A tryptophan sits on a helix of our target, a DUF2132 domain-containing protein, in a site that mixes charged side chains with hydrophobic ones. The binder is an antibody Fv, which we follow through a series of variants. Every structure and binding outcome here comes from a prediction model, and none has been measured in an experiment.

Target: MSMTSKDPLHGITLEKLLIELVDHYGWDGLAKRIDIRCFKSDPSIKSSLSFLRKTPWAREKVEALFIQMRQG

Starting antibody: VH: QVQLVQSGPEVKKPGASVKVSCKASGYTLLINRISWVRQAPGQGLEWLGWILAFRGKTNYAQKFQGRVTMTTDTSTSTASMELRSLRSDDTAVYYCAREPDREAPSDSDIQVLFLDPWGQGTLVTVSS VL: DIQMTQSPVSLSASVGDRVTITCRASQSISKYLNWYQQKPGRAPKLLIYYASNLHTGGPSRFSGRGSETEFSLTISSLQPEDFATYYCQQLNGYSSTFGQGTKLEIK

Predicted structure:
């Protein structure tokens, strides 16, 4: 269920969110900001999505970084 | 490198409130918690709580519930801690510290937390 | 609240000594234990995280071990710059408590 229309994550899938982060920071930049193995060891969108979907604390950090990236 | 720079020393009377601020550079407050820790003269470290700007989350130590309020202003990269109804035994150096996280070395879904770096500390003196 | 008890409260030792400081939790905290070093007039510095992991750039003479309720910090060969106060901390994502500290002094 999507959050309210004021939610910066409204209508954005985790996959799209992650693709934008990787495009902006690169895998190395992402790993420096969020220290998890899926960003460091053979990183890929697929393996990272798999981990983030099962790991709420990591997903929360990724979502927070995305919001910060969009703000500026 | 990440730096946390705190506001200057404060002198307060019993019953007053104090607000200590902590400005972050080299990282944003949105993605990591800021913890607040105090140290009375000659005493050990005492945790007050943490704040995470993302979704406005806080958690306060039970001892300080009802007396402490933590806030953030992400536009200025500043975290603040307000302690109300001050007593003489609230005299201490108050520290802010970043609470980064990482994946545990051997357990892929375990979150590991610690305090690094720390601000320089803010002396708050409560005296009549 | 989880109580963290450090032992000893203070300790005198000589350069080159092997020193072990212990920390006991009042209930199991898995490996959610960190160690900090603090010198007078300075903020604490992270030394060990998650019971046994040396913080980046920390001296290899420091090691941590333990789990559940019993933890220790060992300095294999004490150096002049290691005279400080050491604190353990439990931090599991919800709340945190510190041990009372162990002051390590030159003999």
């Amino acid at each position: 269920m999507s959050m309210t229309s004021k939610d910066p994550l409204h209508g954005i899938t985790l996959e799209k969110l992650l693709i934008e982060l990787v495009d902006h920071y690169g895998w190395d930049g992402l790993a420096k900001r969020i220290d998890i193995r899926c960003f460091k060891s053979d990183p890929s969108i697929k393996s990272s999505l798999s981990f983030l979907r099962k790991t709420p604390w990591a997903r929360e950090k990724v979502e927070a970084l995305f919001i910060q990236m969009r703000q500026g | 490198q990440v730096q946390l720079v705190q506001s200057g020393p404060e002198v307060k009377k019993p019953g007053a409130s104090v607000k200590v601020s902590c400005k972050a550079s080299g990282y944003t407050l949105l993605i990591n918690r800021i913890s607040w820790v105090r140290q009375a003269p000659g005493q050990g470290l005492e945790w007050l709580g943490w704040i995470l700007a993302f979704r406005g989350k806080t958690n306060y130590a039970q001892k300080f519930q009802g007396r402490v309020t933590m806030t953030t202003d992400t536009s200025t990269s500043t975290a603040s801690m307000e302690l109300r109804s001050l007593r003489s035994d609230d005299t201490a150096v108050y520290y802010c510290a970043r609470e980064p996280d990482r994946e545990a070395p051997s357990d892929s879904d375990i979150q590991v937390l610690f305090l690094d770096p720390w601000g320089q500390g803010t002396l708050v003196t409560v005296s009549s | 609240d989880i109580q963290m008890t450090q032992s000893p409260v203070s300790l005198s030792a000589s350069v080159g000594d092997r020193v072990t400081i212990t920390c006991r939790a009042s209930q199991s905290i898995s490996k959610y234990l960190n160690w900090y070093q603090q010198k007078p007039g300075r903020a604490p510095k992270l030394l060990i995280y998650y019971a046994s992991n040396l913080h980046t750039g920390g001296p290899s003479r420091f090691s941590g071990r333990g789990s559940e309720t019993e933890f220790s910090l060992t300095i294999s060969s004490l150096q002049p710059e290691d005279f400080a106060t050491y604190y353990c901390q439990q931090l599991n994502g919800y709340s945190s408590t510190f041990g009372q500290g162990t002051k390590l002094e030159i003999k």

H: and L: mark the antibody's heavy and light chains, and unprefixed residues belong to the target. Numbering runs sequentially along each chain. Each variant is built on and compared with the template, the best design so far.

## Variant 1

Q: What does H:Arg55His do in CDR-H2?

A: Predicted affinity decreases. The arginine only grazes Leu9 and Glu63, and the histidine variant cannot be placed reliably on the target. A long, positive side chain may suit the acidic neighbourhood better than a short, mostly neutral ring.

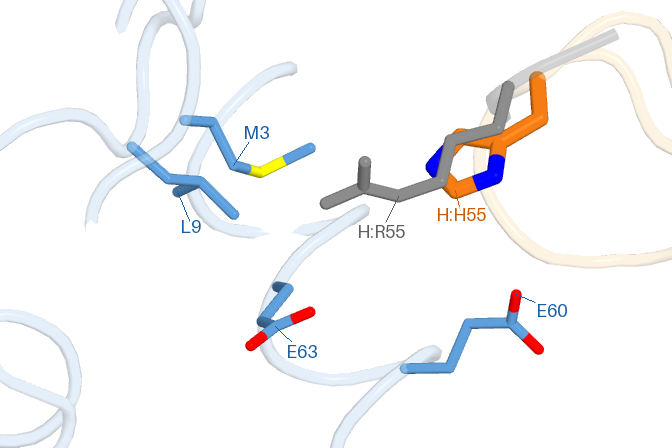
H:Arg55His overlaid on the template's pose near Leu9, Glu60 and Glu63, with the old side chain gray, the new one orange and target residues blue. Here and below, any dashes link polar atoms that lie close in one sampled model; the discussion ignores those that don't recur across predictions.

## Variant 2

Q: How does H:Gln111Pro fare in CDR-H3?

A: Predicted binding is about the same. Proline rests against Trp57 as glutamine does, so this contact seems not to need a polar side chain. Small gains and losses elsewhere appear to cancel.

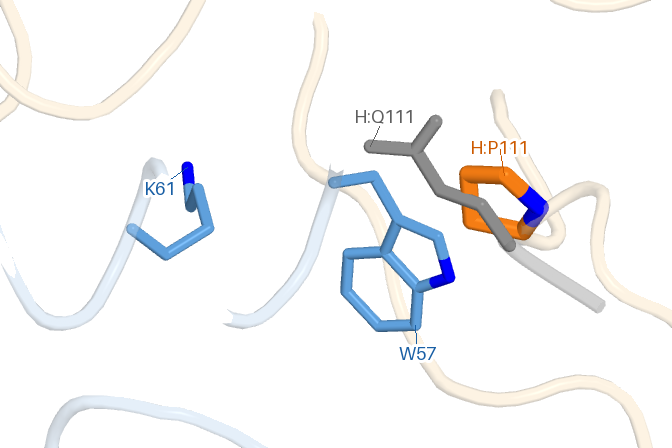
H:Gln111Pro beside Trp57 and Lys61.

## Variant 3

Q: What if H:Ile31Met, H:Glu103Ser and H:Gln111Pro come together?

A: The variant is predicted to bind more weakly, and its pose is uncertain. In the template, H:Ile31 lies against Ala64 and Leu65, while H:Glu103 forms a salt bridge with Arg37 and touches Ile36 and Phe51. Serine cannot supply that charge or reach, though the methionine could also contribute.

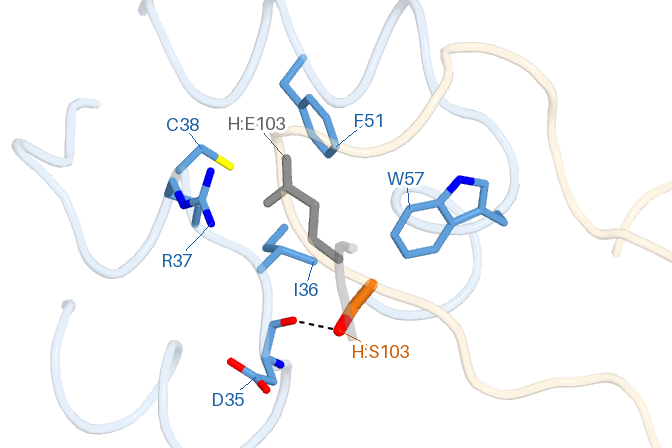
H:Glu103Ser with Asp35, Ile36, Arg37, Phe51 and Trp57.

## Variant 4

Q: What happens with H:Thr28Pro and H:Asp101Met?

A: This pair comes out behind in the prediction. H:Thr28 in CDR-H1 touches Gln68, and H:Asp101 in CDR-H3 lies against Trp57 and pairs with Lys61. Methionine gives up that salt bridge, but without a dependable pose the cause stays open.

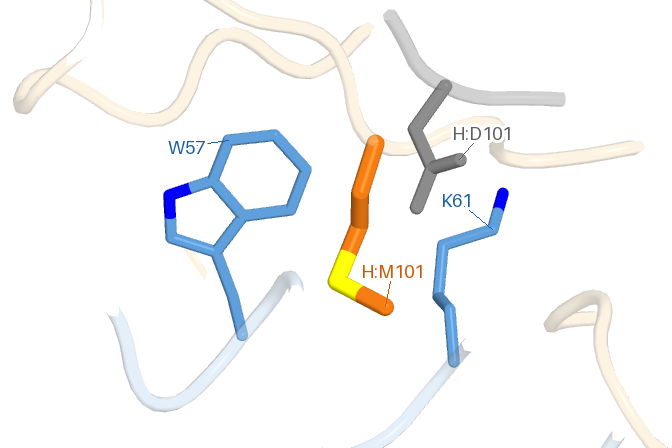
H:Asp101Met near Trp57 and Lys61.

## Variant 5

Q: And H:Asn32Asp with H:Asp101Tyr and H:Asp109Trp?

A: Predicted affinity hardly moves. H:Asn32 only brushes Lys61, whereas H:Asp32 takes over the salt bridge from position 101. H:Tyr101 keeps the contacts with Trp57 and Lys61 and hydrogen-bonds to the Asp35 backbone. Offsetting this, H:Trp109 loses the aspartate's contact with Thr55, and H:Glu103 loses its backbone bond to Asp35 and its contact with Phe51.

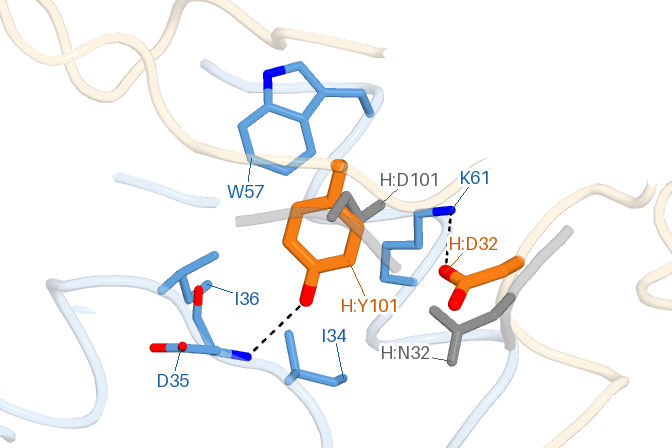
H:Asp101Tyr and H:Asn32Asp around Asp35, Trp57 and Lys61.

## Variant 6

Q: What is the effect of H:Ile31Gln alone?

A: Predicted affinity decreases sharply, and no clear binding mode emerges. Isoleucine hydrogen-bonds to Lys61 through its backbone and covers Ala64 and Leu65. A polar amide is probably a poor match for that greasy stretch of helix.

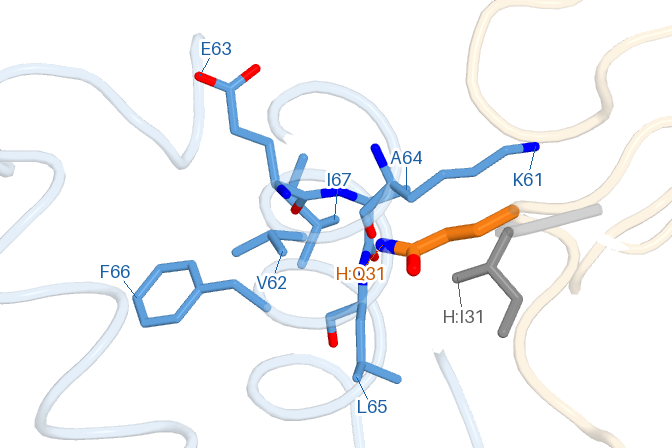
H:Ile31Gln overlaid on the template's pose near Lys61, Ala64 and Leu65.

## Variant 7

Q: How about H:Glu103Asp with H:Gln111Pro?

A: The pair is predicted to bind much more weakly, with no trustworthy pose. The proline alone is neutral, so suspicion falls on the aspartate. It keeps glutamate's charge but is one carbon shorter, perhaps too short to pair with Arg37.

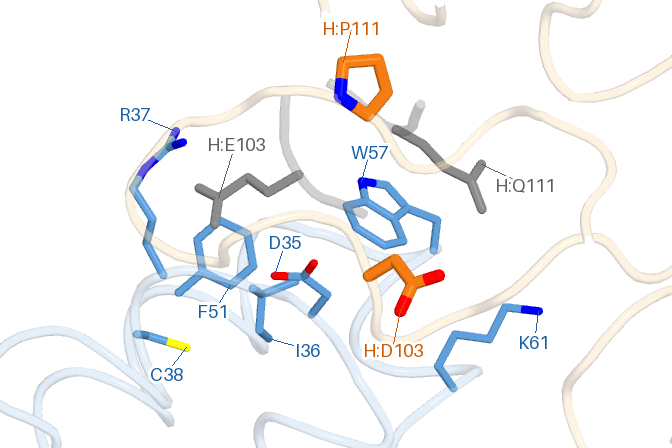
H:Glu103Asp and H:Gln111Pro overlaid on the template's pose near Arg37, Phe51 and Trp57.

## Variant 8

Q: What comes of H:Leu29Phe, H:Asp101Met and H:Asp109Gly?

A: Predicted affinity increases, and all three mutations enter the template. H:Met101 loses the salt bridge but stays against Trp57 and Lys61, adding a backbone hydrogen bond to the lysine. H:Gly109 keeps the backbone bond to Trp57, and neither residue at position 29 makes a steady target contact.

H:Ile31 now reaches Ile34 and H:Glu103 reaches Trp57, while H:Thr28 and H:Leu30 lose contacts. No single mutation can claim the gain, and comparison with variant 4 suggests that the methionine's effect depends on its company.

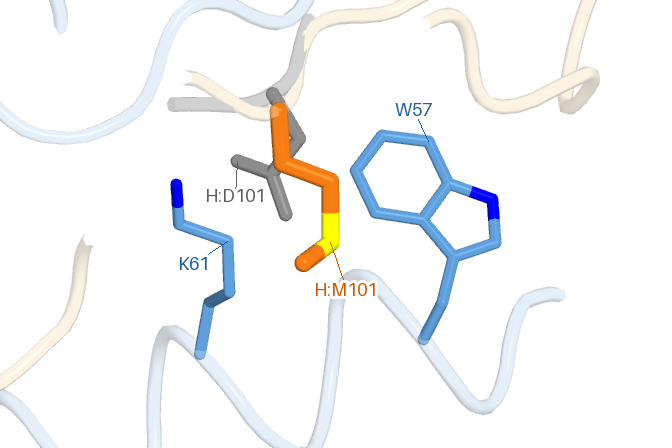
H:Asp101Met beside Trp57 and Lys61.

## Variant 9

Q: What do H:Glu103Met, H:Asp107Ile and H:Gly109Arg do to CDR-H3?

A: They come out far behind in the prediction, leaving the pose unresolved. H:Glu103 pairs with Arg37, and H:Asp107 sits at that arginine's fringe. Removing both acids while adding a positive charge probably makes the loop a poor electrostatic partner.

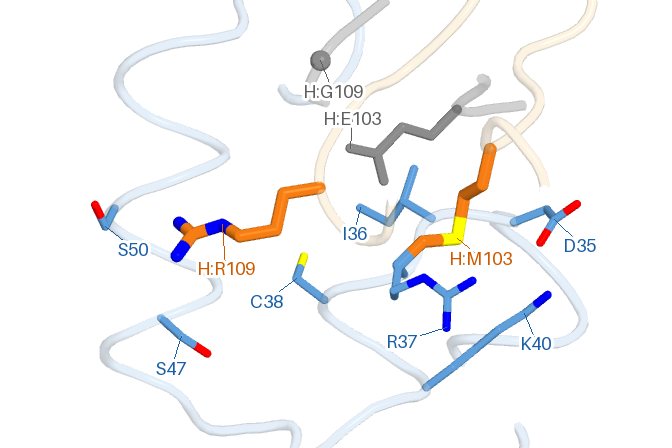
H:Glu103Met and H:Gly109Arg near Asp35, Ile36 and Arg37.

## Variant 10

Q: Does H:Ile31Val make a difference?

A: Yes, it is predicted to bind more weakly. Valine still touches Lys61 and Ala64 but loses Ile34 and Leu65, and H:Arg102 nestles less closely against Asp35. In this template, isoleucine's extra carbon seems to supply useful reach.

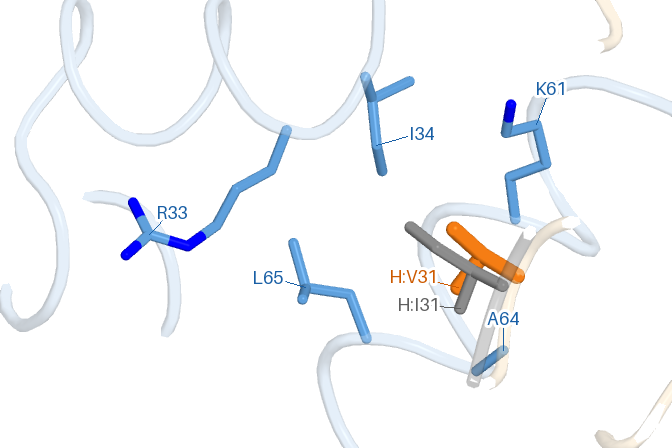
H:Ile31Val among Ile34, Lys61, Ala64 and Leu65.

## Variant 11

Q: What about H:Asp107Tyr with H:Gly109Ser?

A: Predicted affinity decreases steeply, and the model finds no convincing placement. The template's contacts here are modest: H:Asp107 skims Arg37, and H:Gly109 bonds to Trp57 through its backbone. Lost charge or an altered loop shape might be responsible, but these contacts do not settle it.

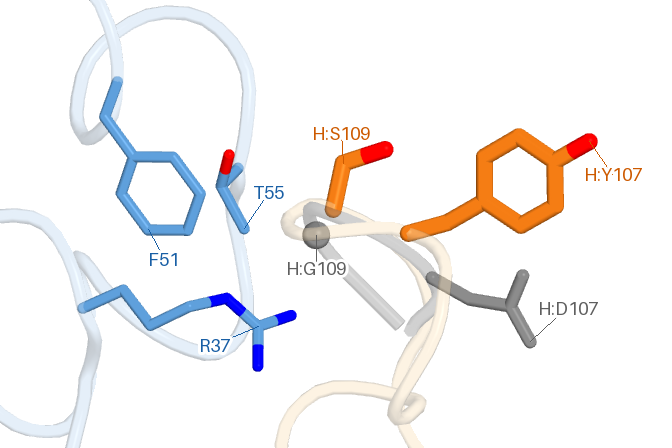
H:Gly109Ser and H:Asp107Tyr near Arg37, Phe51 and Thr55.

## Variant 12

Q: How do H:Thr28Ser, H:Lys57Arg and H:Glu103Ser fare?

A: Much weaker binding is predicted, with an unreliable pose. H:Thr28 is marginal in this template, and arginine keeps the charge that H:Lys57 offers Glu60. Losing the glutamate that pairs with Arg37 is the likeliest cause, although it is not isolated.

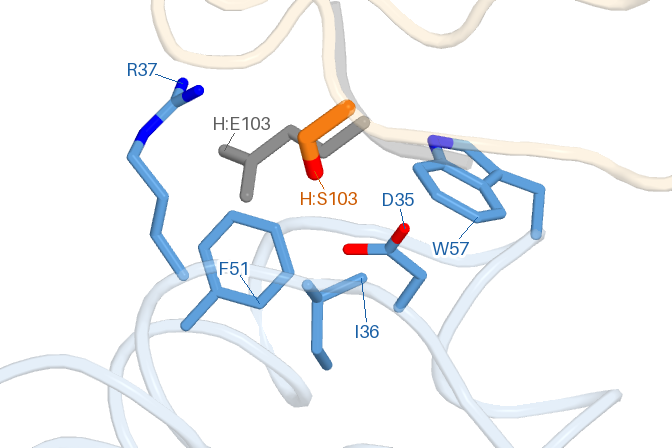
H:Glu103Ser overlaid on the template's pose near Asp35, Arg37, Phe51 and Trp57.

## Variant 13

Q: What happens when H:Asn32Asp joins H:Gln111Pro?

A: The variant is predicted to bind much more tightly and becomes the template. H:Asp32 turns a glancing contact into a salt bridge with Lys61, which lost its acidic partner at position 101 in variant 8. H:Pro111 stays against Trp57. H:Thr28 regains Gln68 and H:Leu30 regains Ala64 and Ile67, though H:Ile31 leaves Ile34.

The restored charge pair is an attractive explanation, but neither mutation is tested alone on this background.

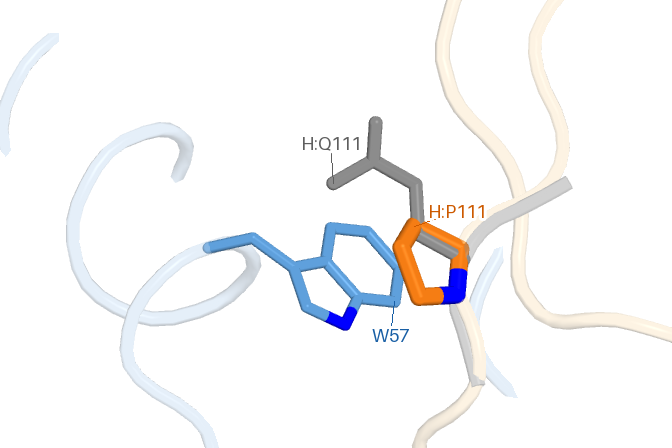
H:Gln111Pro beside Trp57.

## Variant 14

Q: What does H:Glu103Asp do by itself?

A: It comes out behind in the prediction. Aspartate keeps the hydrogen bonds to the Asp35 and Arg37 backbones and the contact with Ile36. It loses the Arg37 salt bridge and no longer lies against Arg37, Phe51 or Trp57. A new hydrogen bond from H:Ser108 to Arg37 does not make up the difference, so length appears to matter even when charge is kept.

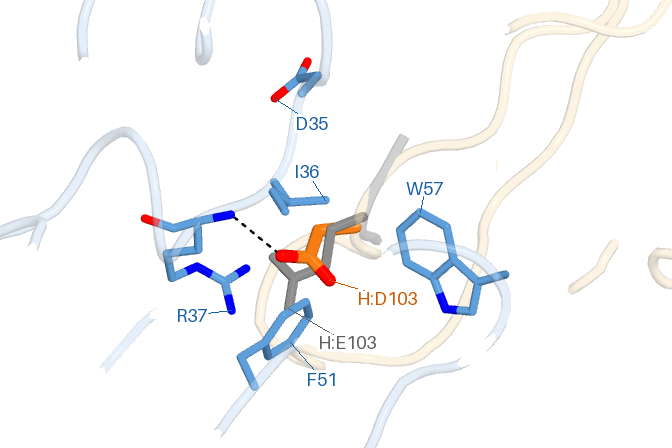
H:Glu103Asp among Asp35, Ile36, Arg37, Phe51 and Trp57.

## Variant 15

Q: And H:Thr28Pro on its own?

A: Predicted affinity increases, so the proline joins the template. It keeps threonine's contacts with Leu65 and Gln68 and adds Arg33, although H:Leu30 slips off Ala64 and H:Met101 off Lys61. The ring may fill this spot better and steady CDR-H1. Its presence in the weaker-scoring variant 4 suggests that the benefit depends on context.

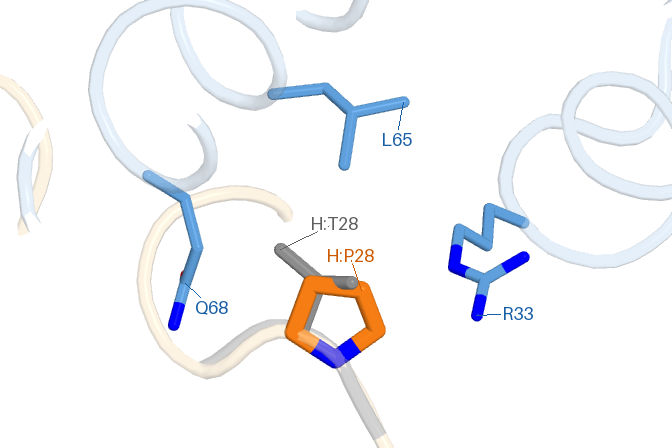
H:Thr28Pro beside Arg33, Leu65 and Gln68.

## Variant 16

Q: What results from H:Ile31Val with L:Asn53Thr?

A: Predicted binding is essentially unchanged. Unlike in variant 10, valine holds on to Leu65 as well as Ala64 and Lys61, which may be why it is tolerated here. Position 53 in CDR-L2 has no lasting target contact with either residue. Neither mutation is kept.

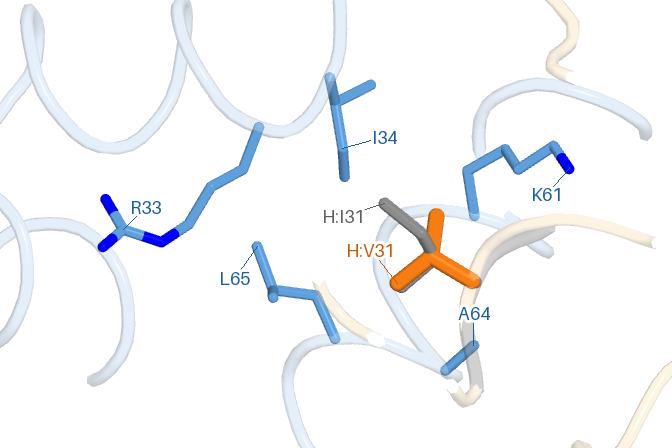
H:Ile31Val near Lys61, Ala64 and Leu65.

## Variant 17

Q: How do H:Pro28Leu, H:Leu30Gln and H:Arg55His play out?

A: Together they are predicted to bind far more weakly. H:Leu28 loses Gln68, and H:Gln30 loses Ile67 and its backbone bond to Gln68. H:His55 trades the arginine's salt bridge with Glu63, present in this template, for a hydrogen bond to Glu60. The bridge from H:Lys57 to Glu60 also disappears. Both CDR-H1 and CDR-H2 loosen, so the cost may be shared.

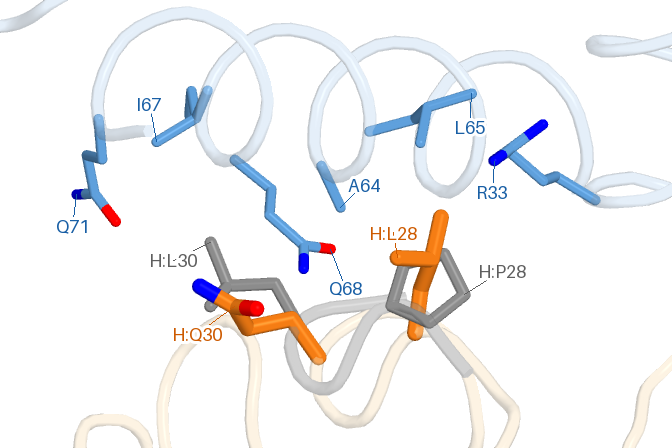
H:Pro28Leu and H:Leu30Gln near Arg33, Leu65, Ile67 and Gln68.

## Variant 18

Q: What does the reversion H:Phe29Leu do?

A: Predicted affinity decreases greatly. The backbone of H:Phe29 hydrogen-bonds to Gln68, whereas leucine only grazes that residue, and H:Pro28 loses Arg33. Because the bond comes from the backbone, the aromatic ring probably acts indirectly, holding CDR-H1 in shape.

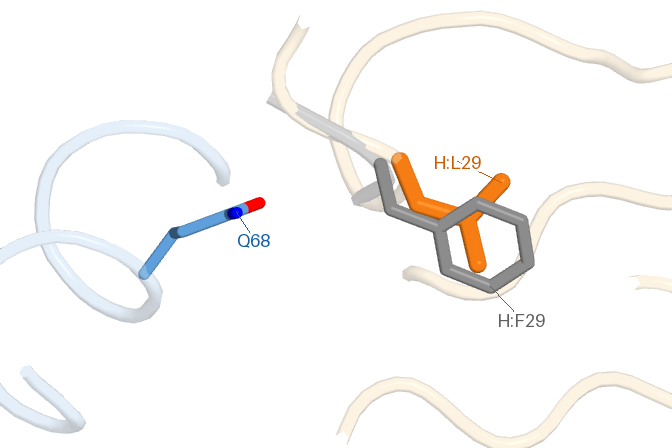
H:Phe29Leu near Gln68.

## What the target wants

The best design overall is variant 15, carrying H:Thr28Pro, H:Leu29Phe, H:Asn32Asp, H:Asp101Met, H:Asp109Gly and H:Gln111Pro. It is predicted to bind much more tightly than the starting antibody, with a confidently modelled interface.

Final antibody: VH: QVQLVQSGPEVKKPGASVKVSCKASGYPFLIDRISWVRQAPGQGLEWLGWILAFRGKTNYAQKFQGRVTMTTDTSTSTASMELRSLRSDDTAVYYCAREPMREAPSDSGIPVLFLDPWGQGTLVTVSS VL: DIQMTQSPVSLSASVGDRVTITCRASQSISKYLNWYQQKPGRAPKLLIYYASNLHTGGPSRFSGRGSETEFSLTISSLQPEDFATYYCQQLNGYSSTFGQGTKLEIK

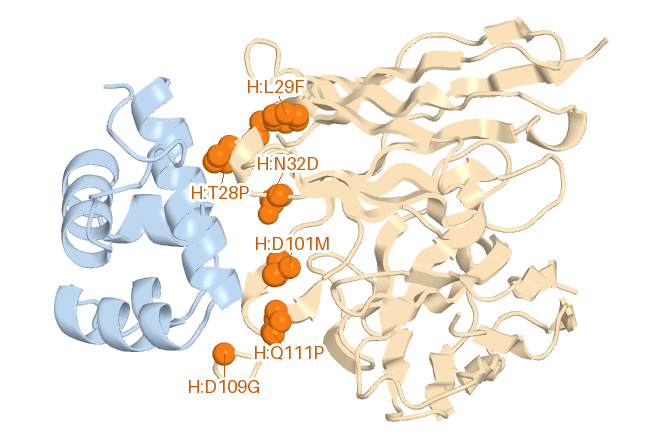
The final complex, with the target pale blue, the binder pale orange and side chains that differ from the start as orange spheres.

The heavy chain carries the interface, and the predictions favor matched charges: H:Glu103 for Arg37, H:Asp32 for Lys61, H:Arg102 for Asp35, and H:Lys57 and H:Arg55 for Glu60 and Glu63. Glutamate at 103 also has the length to reach Phe51 and Trp57.

Along the helix from Ala64 to Gln68, they favor nonpolar cover from H:Pro28, H:Leu30, H:Ile31 and H:Phe54, with H:Phe29 apparently supporting the loop. Trp57 accepts H:Met101 and H:Pro111 against it, plus a backbone hydrogen bond from H:Gly109.

The predictions argue against shortening or neutralizing H:Glu103, putting glutamine at H:31, histidine at H:55 or leucine back at H:29. Replacing H:Asp107 and H:Gly109 together also looks risky. Finally, recheck mutations whenever the template changes, since the same side chain can be predicted to fare differently among new neighbours.